Reading a nanobody interface on a PqqD family protein

The starting design is a 122-residue nanobody that lays its CDR3 loop across the strands and helices of its target, a PqqD family protein from an unclassified Anderseniella. CDR2 and the framework add contacts along the strands.

Target: MSQQNIKSDSILIRTSQLPAAELGPDDTVLLDAERGVYYGLEGPARQIWEKLGEETTLDDICNSLIKEYDVERAQCESDTRAFLGELIENGLVKVR

Starting binder: QVQLVESGGGLVQAGGSLRLSCAASGRTFSDHGMGWFRQAPGKERDIVAAISKRGGSTYYADSVKGRFTISRDNAKNTVYLQMNSLKPEDTAVYYCNAFPLSKYSLGDQVSWGQGTQVTVSS

Predicted structure:
């Protein structure tokens, strides 16, 4: 698990473009051919991954998610921070 | 732990058909999406088809769309790939895998099986 703190204004971006397969309107499967793994992203995870295609922040991601999902801001930030930490730990996202 | 076992491969003439099966043991994957992937010699593993956990949504690579059909039987913990109108370019080792669909997590990775060889001769 990543030990780094992600600030609300830390600049985040995907480390590389991964091939993606859309499974209906809300789900995406990512292929990480270099590591030989696949990831399934549902709902908010898919949206977070899409936002990370350009430089973004935790604050901007949560602003986007609150518009689409009925979730409290604090919960959104907590869940998103945890997911971003996992993405960083797996080398899929970096902090600039 | 969890074992994914692919079967149904073989040698077939161009234009022929094969049906691949992927059996999971050790746990149920009804809460996972499932996919078929292939790797030709000297190439990276590539996604062929995927299916949502309930089977309501599917994905096909452009190269197989219209020829291949993915399906699943959650009661048997099995996923299938029906391959029709096979071409030599479909020659590869075929693998299945399961991926959790999570809202705020990548989920646990499932180890690859050995795959099943499909060879399409012209």
């Amino acid at each position: 698990m990543s030990q780094q703190n992600i600030k609300s204004d830390s600049i985040l971006i995907r480390t590389s473009q991964l091939p993606a397969a859309e499974l209906g309107p809300d789900d995406t499967v990512l292929l990480d051919a270099e590591r030989g793994v696949y990831y399934g992203l549902e709902g908010p995870a898919r949206q977070i991954w899409e936002k990370l295609g350009e430089e973004t922040t935790l604050d901007d991601i949560c602003n986007s998610l609150i518009k689409e999902y009925d979730v409290e801001r604090a919960q959104c930030e907590s869940d998103t921070r945890a997911f971003l930490g996992e993405l960083i730990e797996n080398g899929l996202v970096k902090v600039r | 732990q969890v074992q994914l076992v692919e079967s149904g491969g073989g040698l077939v003439q161009a234009g022929g058909s094969l049906r691949l099966s992927c059996a999971a043991s050790g746990r149920t994957f009804s809460d996972h999406g499932m996919g078929w992937f292939r790797q030709a010699p000297g190439k990276e593993r590539d996604i062929v088809a995927a299916i949502s956990k309930r089977g309501g949504s599917t994905y096909y690579a452009d190269s197989v769309k219209g020829r291949f059909t993915i399906s699943r039987d959650n009661a048997k913990n099995t996923v299938y790939l029906q391959m029709n109108s096979l071409k030599p370019e479909d020659t590869a080792v075929y693998y299945c895998n399961a991926f959790p669909l999570s809202k705020y997590s990548l989920g646990d990775q499932v180890s690859w099986g050995q795959g099943t060889q499909v060879t399409v001769s012209s």

Nothing here has been tested at the bench: all structures and binding effects are computed. Numbering runs sequentially along each chain, not by an antibody scheme. Each step edits the binder and is compared with the template, the best design so far.

Step 1. What does L101R+Y104R do? In CDR3, Leu101 lies against target Asp27, Gly40 and Glu42, and Tyr104 against target Pro44, Ile48, Asp79 and Thr80. Result: The predicted effect is strongly negative, and no reliable pose emerges. Despite the nearby acids, arginine may be a poor substitute for nonpolar packing, though the two edits cannot be separated.

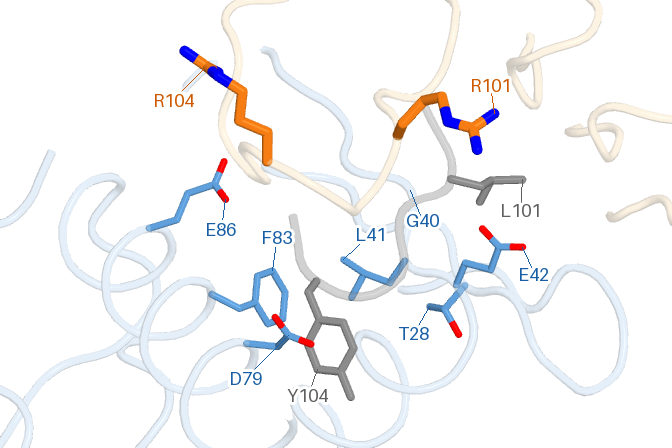
L101R+Y104R overlaid on the template's pose near target Glu42, Asp79 and Phe83, with old side chains gray, new ones orange and target residues blue. Throughout, dashed lines are the polar contacts of just the one model drawn; the description keeps to bonds found in a majority of the models.

Step 2. How does L101P+S102A fare? Leu101 meets target Asp27, Gly40 and Glu42, while Ser102 forms a backbone hydrogen bond with that glutamate's backbone. Result: The pair is predicted to destabilize the complex greatly, leaving its arrangement uncertain. Proline could distort the backbone pairing, but neither edit is tested alone.

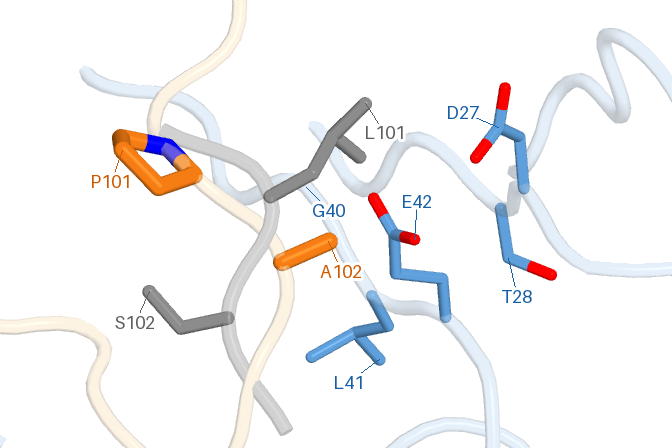
L101P+S102A beside target Asp27, Gly40 and Glu42.

Step 3. What follows from L101M+D108E? Leu101 rests on target Asp27, Gly40 and Glu42, whereas Asp108, also in CDR3, has no lasting target contact. Result: The predicted effect is positive, and this becomes the template. Met101 keeps the same partners and Glu108 remains unengaged. Flexible methionine may fit the strand surface better, but the credit belongs to the pair.

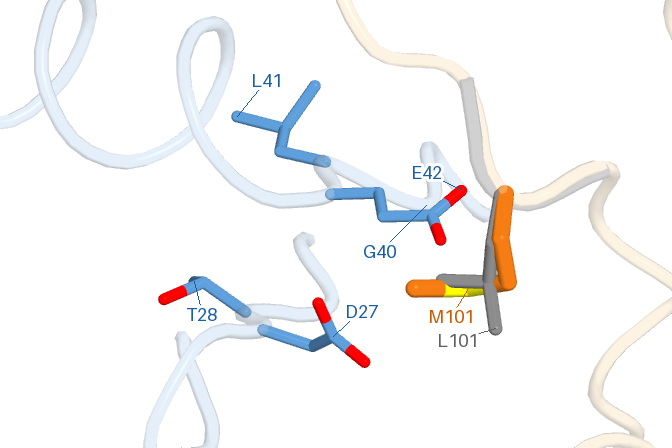
L101M beside target Asp27, Gly40 and Glu42.

Step 4. What happens with F99P? Phe99 in CDR3 covers target Leu23, Val29, Tyr38 and Gly40. Result: Predicted binding suffers badly, and the binder cannot be placed reliably. Proline probably both uncovers this hydrophobic patch and constrains the loop.

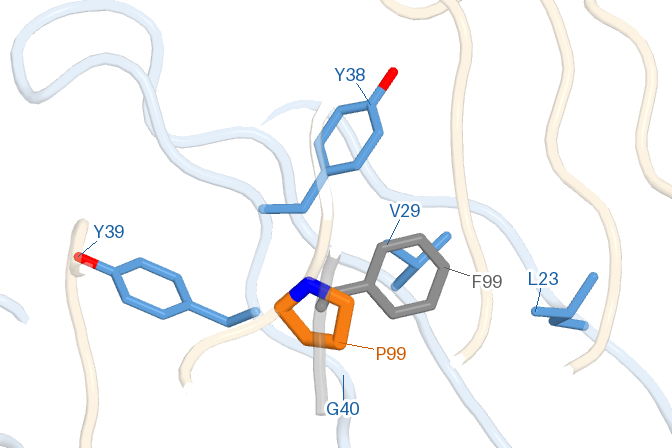
F99P overlaid on the template's pose near target Leu23, Val29 and Tyr38.

Step 5. What does I51A change? Ile51 in CDR2 only grazes target Leu23. Result: The predicted effect is neutral, so the template stays. Ala51 also grazes that leucine, while contacts from binder Ser52 to target Leu23 and binder Leu106 to target Leu92 drop out. Position 51 seems to contribute little directly.

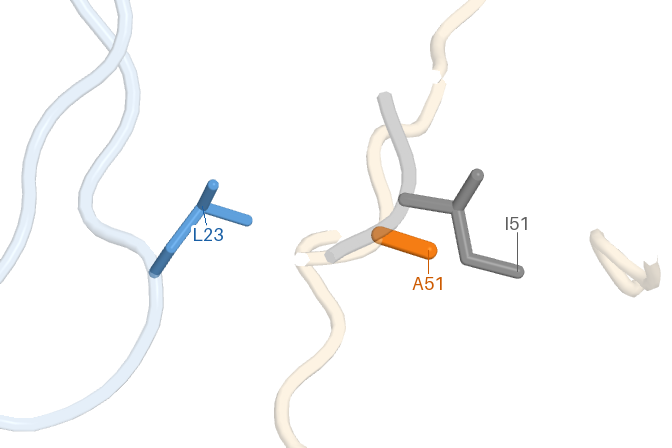
I51A near target Leu23.

Step 6. How does the complex respond to Y104S+L106V? Tyr104 touches target Pro44, Ile48, Asp79 and Thr80. Leu106 nestles among target Tyr39, Phe83, Glu86, Leu87, Asn90 and Leu92, and its backbone hydrogen-bonds to Glu86. Result: A large destabilization is predicted, with no dependable pose. Shrinking both side chains probably removes much of the packing against the helices.

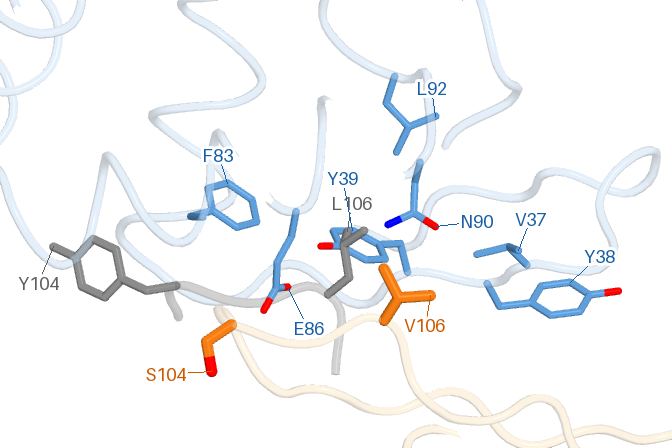
Y104S+L106V with target Tyr39, Phe83, Glu86 and Asn90.

Step 7. What comes of Y59R? Tyr59 in CDR2 leans on target Ala21. Result: The predicted effect is negative. Arg59 reaches target Glu22 and Leu23 instead, and binder Ile47, Ser57 and Trp112 lose their contacts with target Leu31, Leu23 and Gly36, respectively. A flat ring may seat this edge better than a flexible, charged chain.

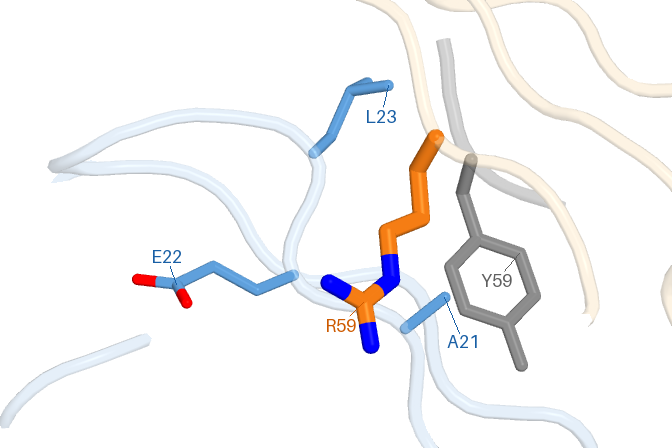
Y59R beside target Ala21, Glu22 and Leu23.

Step 8. What about Y104P+L106K? Tyr104 sits by target Pro44, Ile48, Asp79 and Thr80, and Leu106 in the pocket around target Phe83 and Leu87. Result: This pair is predicted to destabilize the complex severely, and its geometry is unresolved. Losing the ring, stiffening the backbone and putting charge in a largely nonpolar pocket could each contribute.

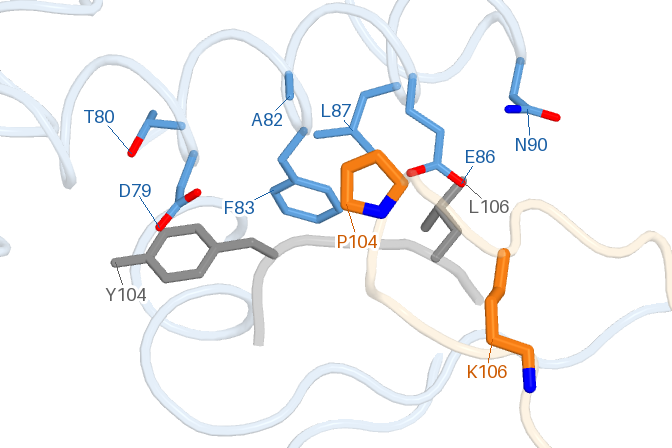
Y104P+L106K overlaid on the template's pose near target Asp79, Phe83 and Leu87.

Step 9. What is the effect of S105G? Ser105 in CDR3 hydrogen-bonds to target Glu86. Result: Predicted binding is essentially unchanged, and the template is kept. Gly105 only brushes target Gly40, Leu41, Phe83 and Glu86, suggesting that the serine's hydrogen bond is dispensable.

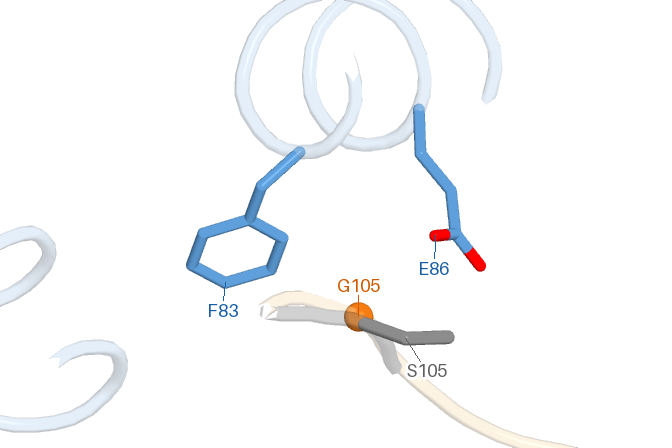
S105G beside target Phe83 and Glu86.

Step 10. How does S57I play out? Ser57 in CDR2 touches target Leu23. Result: The predicted effect is strongly negative, and no trustworthy pose is found. Although isoleucine seems a natural partner for leucine, its branched side chain may be too bulky here.

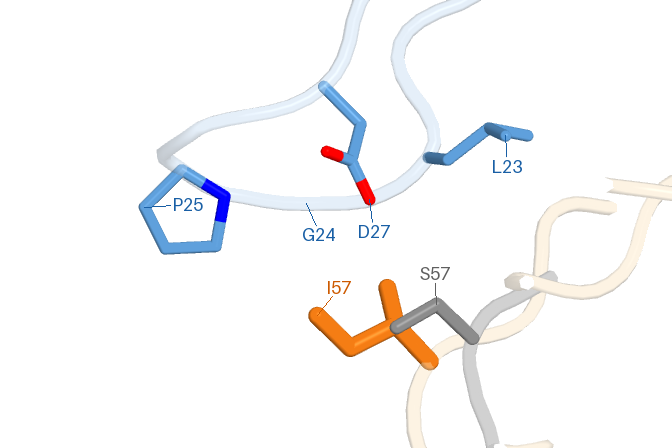
S57I near target Leu23, Gly24 and Pro25.

Step 11. What does V110F do? Val110 in CDR3 makes no consistent contact with the target. Result: The edit is predicted to stabilize the complex and joins the template. Phe110 comes only lightly against target Gly36 and Val37, which hardly explains the gain. The ring might instead support the loop's shape.

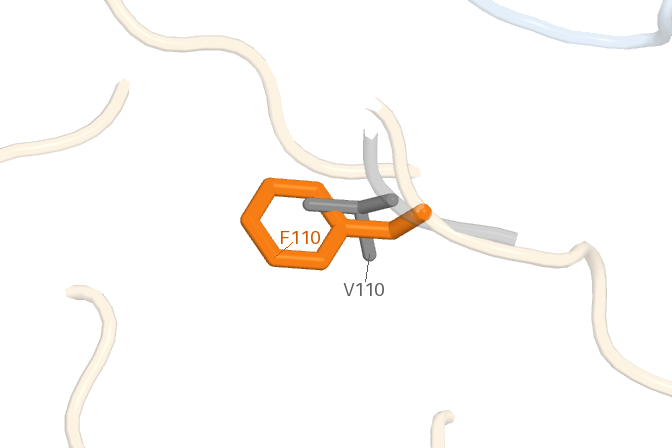
V110F, with no target residue close enough to be drawn.

Step 12. What happens with S105V? Ser105 offers a hydrogen bond to target Glu86. Result: The predicted effect is strongly negative. The binder shifts, and Val105 meets target Tyr38 and pairs with the backbone of target Gly40. Framework Trp36 and Phe37 lose their hold on that tyrosine. Since glycine is tolerated, valine's bulk or backbone preference is a likelier cause than the missing hydroxyl.

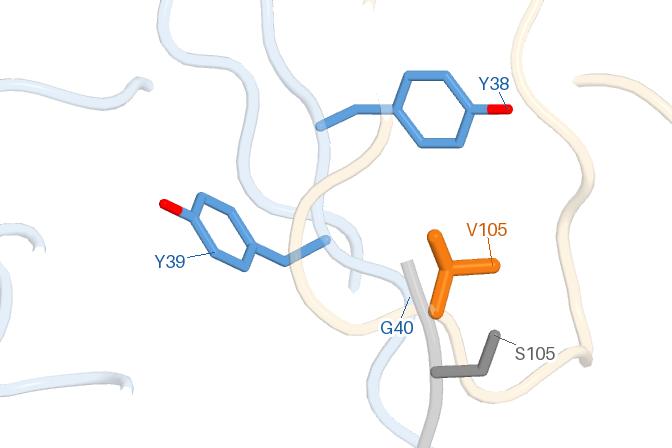
S105V near target Tyr38, Tyr39 and Gly40, with the old binder overlaid on the new pose.

Step 13. How does Y104S fare alone? Tyr104 spans target Pro44, Ile48, Asp79 and Thr80. Result: It is predicted to destabilize the complex greatly. Ser104 hydrogen-bonds to the backbone of target Glu42 in a shifted pose, which breaks framework contacts with target Tyr38 and Ala33 and brings binder Asp46 near the like-charged target Glu34. Serine seems unable to replace the ring's packing between the helices.

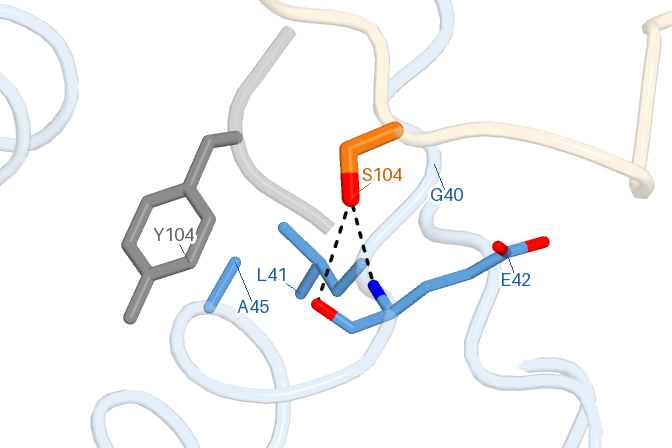
Y104S near target Glu42 and Ala45, with the old binder overlaid on the new pose.

Step 14. And L106V alone? Leu106 fills the pocket formed by target Tyr39, Phe83, Glu86, Leu87, Asn90 and Leu92. Result: Here the predicted effect is strongly negative. Val106 retains Tyr39, Glu86 and the backbone hydrogen bond, but loses the rest of the pocket, probably because it is too short. Other contacts rearrange, and a new salt bridge from binder Lys53 to target Glu42 does not compensate. Either edit of step 6 is thus damaging by itself.

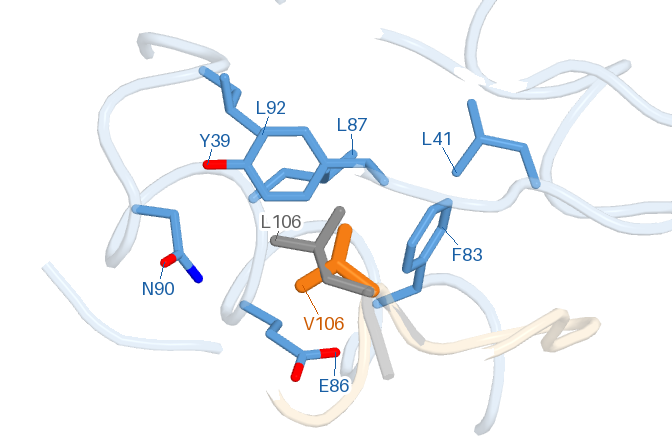
L106V among target Tyr39, Phe83, Leu87 and Leu92.

Step 15. What does Y104H bring? Tyr104 lays its ring against target Pro44, Ile48, Asp79 and Thr80. Result: A large loss of stability is predicted. The pose moves, framework contacts with target Tyr38 and Ala33 break, and His104 merely skims target Gly40, Leu41, Glu42, Phe83 and Glu86. A smaller, more polar ring apparently cannot hold the site.

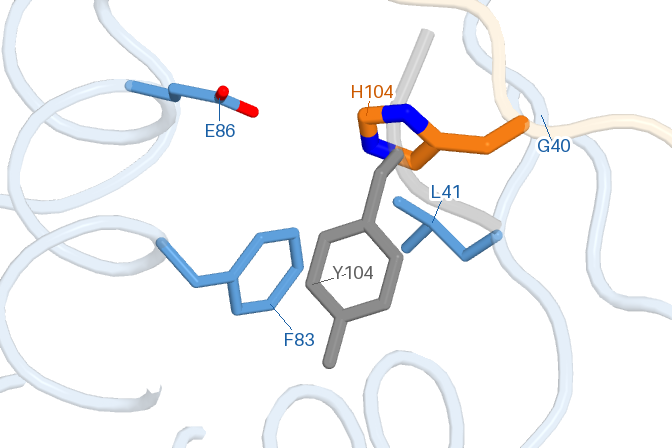
Y104H near target Leu41, Phe83 and Glu86, with the old binder overlaid on the new pose.

Step 16. What follows from Y104L? Tyr104 contacts nonpolar Pro44 and Ile48 as well as polar Asp79 and Thr80 on the target. Result: The predicted effect is strongly negative, with no convincing placement of the binder. Hydrophobicity alone seems insufficient, and this mixed site may need tyrosine's length, flat face and polar tip.

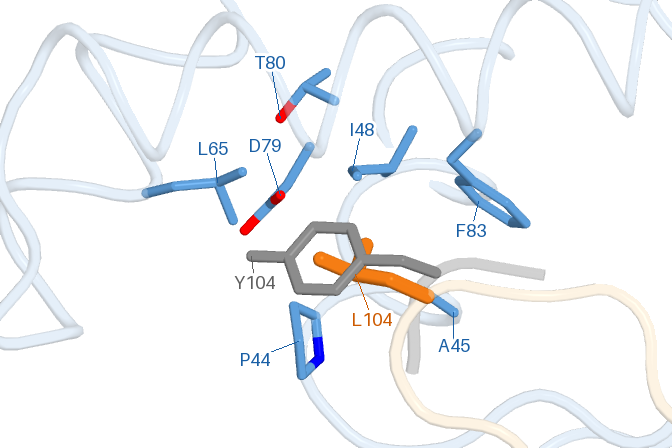
Y104L among target Pro44, Ile48, Asp79 and Thr80.

Step 17. What does P100K change? Pro100 in CDR3 has only glancing contact with target Gly40. Result: The edit is predicted to stabilize the complex and is carried forward. Lys100 touches Gly40 just as lightly. Binder Ser57 gains a hydrogen bond to the backbone of target Leu23, while binder Ser105 loses its bond to target Glu86. Removing proline may let the loop settle differently, but the contacts leave the cause open.

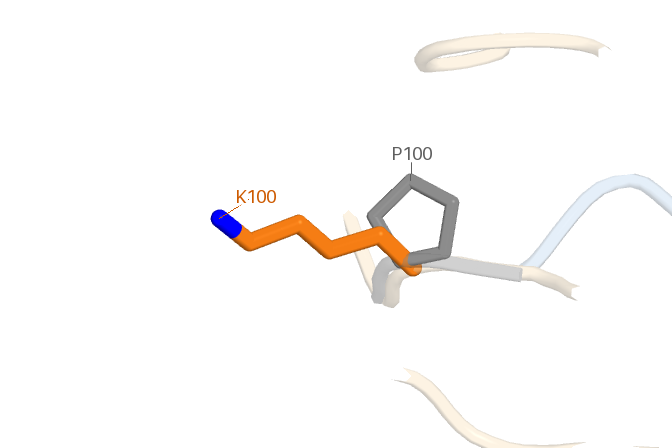
P100K, with no target residue close enough to be drawn.

The best design carries L101M+D108E+V110F+P100K. It has a confidently modelled interface and is predicted to bind far better than the start.

Final binder: QVQLVESGGGLVQAGGSLRLSCAASGRTFSDHGMGWFRQAPGKERDIVAAISKRGGSTYYADSVKGRFTISRDNAKNTVYLQMNSLKPEDTAVYYCNAFKMSKYSLGEQFSWGQGTQVTVSS

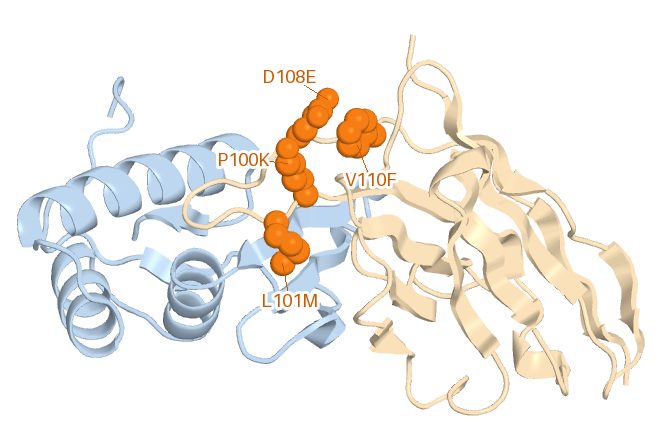
The final complex, with the target pale blue, the binder pale orange and the changed side chains as orange spheres.

What does this target want? The predictions favor a CDR3 with three anchors: aromatic Phe99 over target Leu23, Val29 and Tyr38; Tyr104 between the helices bearing target Ile48 and Thr80; and a full-length hydrophobic Leu106 in the pocket around target Phe83 and Leu87. Between them, binder Ser102 and Lys103 pair through their backbones with target Gly40, Glu42 and Ala45. Framework Phe37 and Ile47 cover target Leu31 and Tyr38, and in CDR2 a ring at 59 suits target Ala21.

The modelled gains come from around these anchors: lysine at 100, phenylalanine at 110, and methionine at 101 together with glutamate at 108. The predictions favor keeping binder positions 57 and 105 small. They argue against proline at 99, shortening Leu106, replacing Tyr104 with serine, histidine or leucine, and trading interface packing for arginine simply because target acids lie nearby.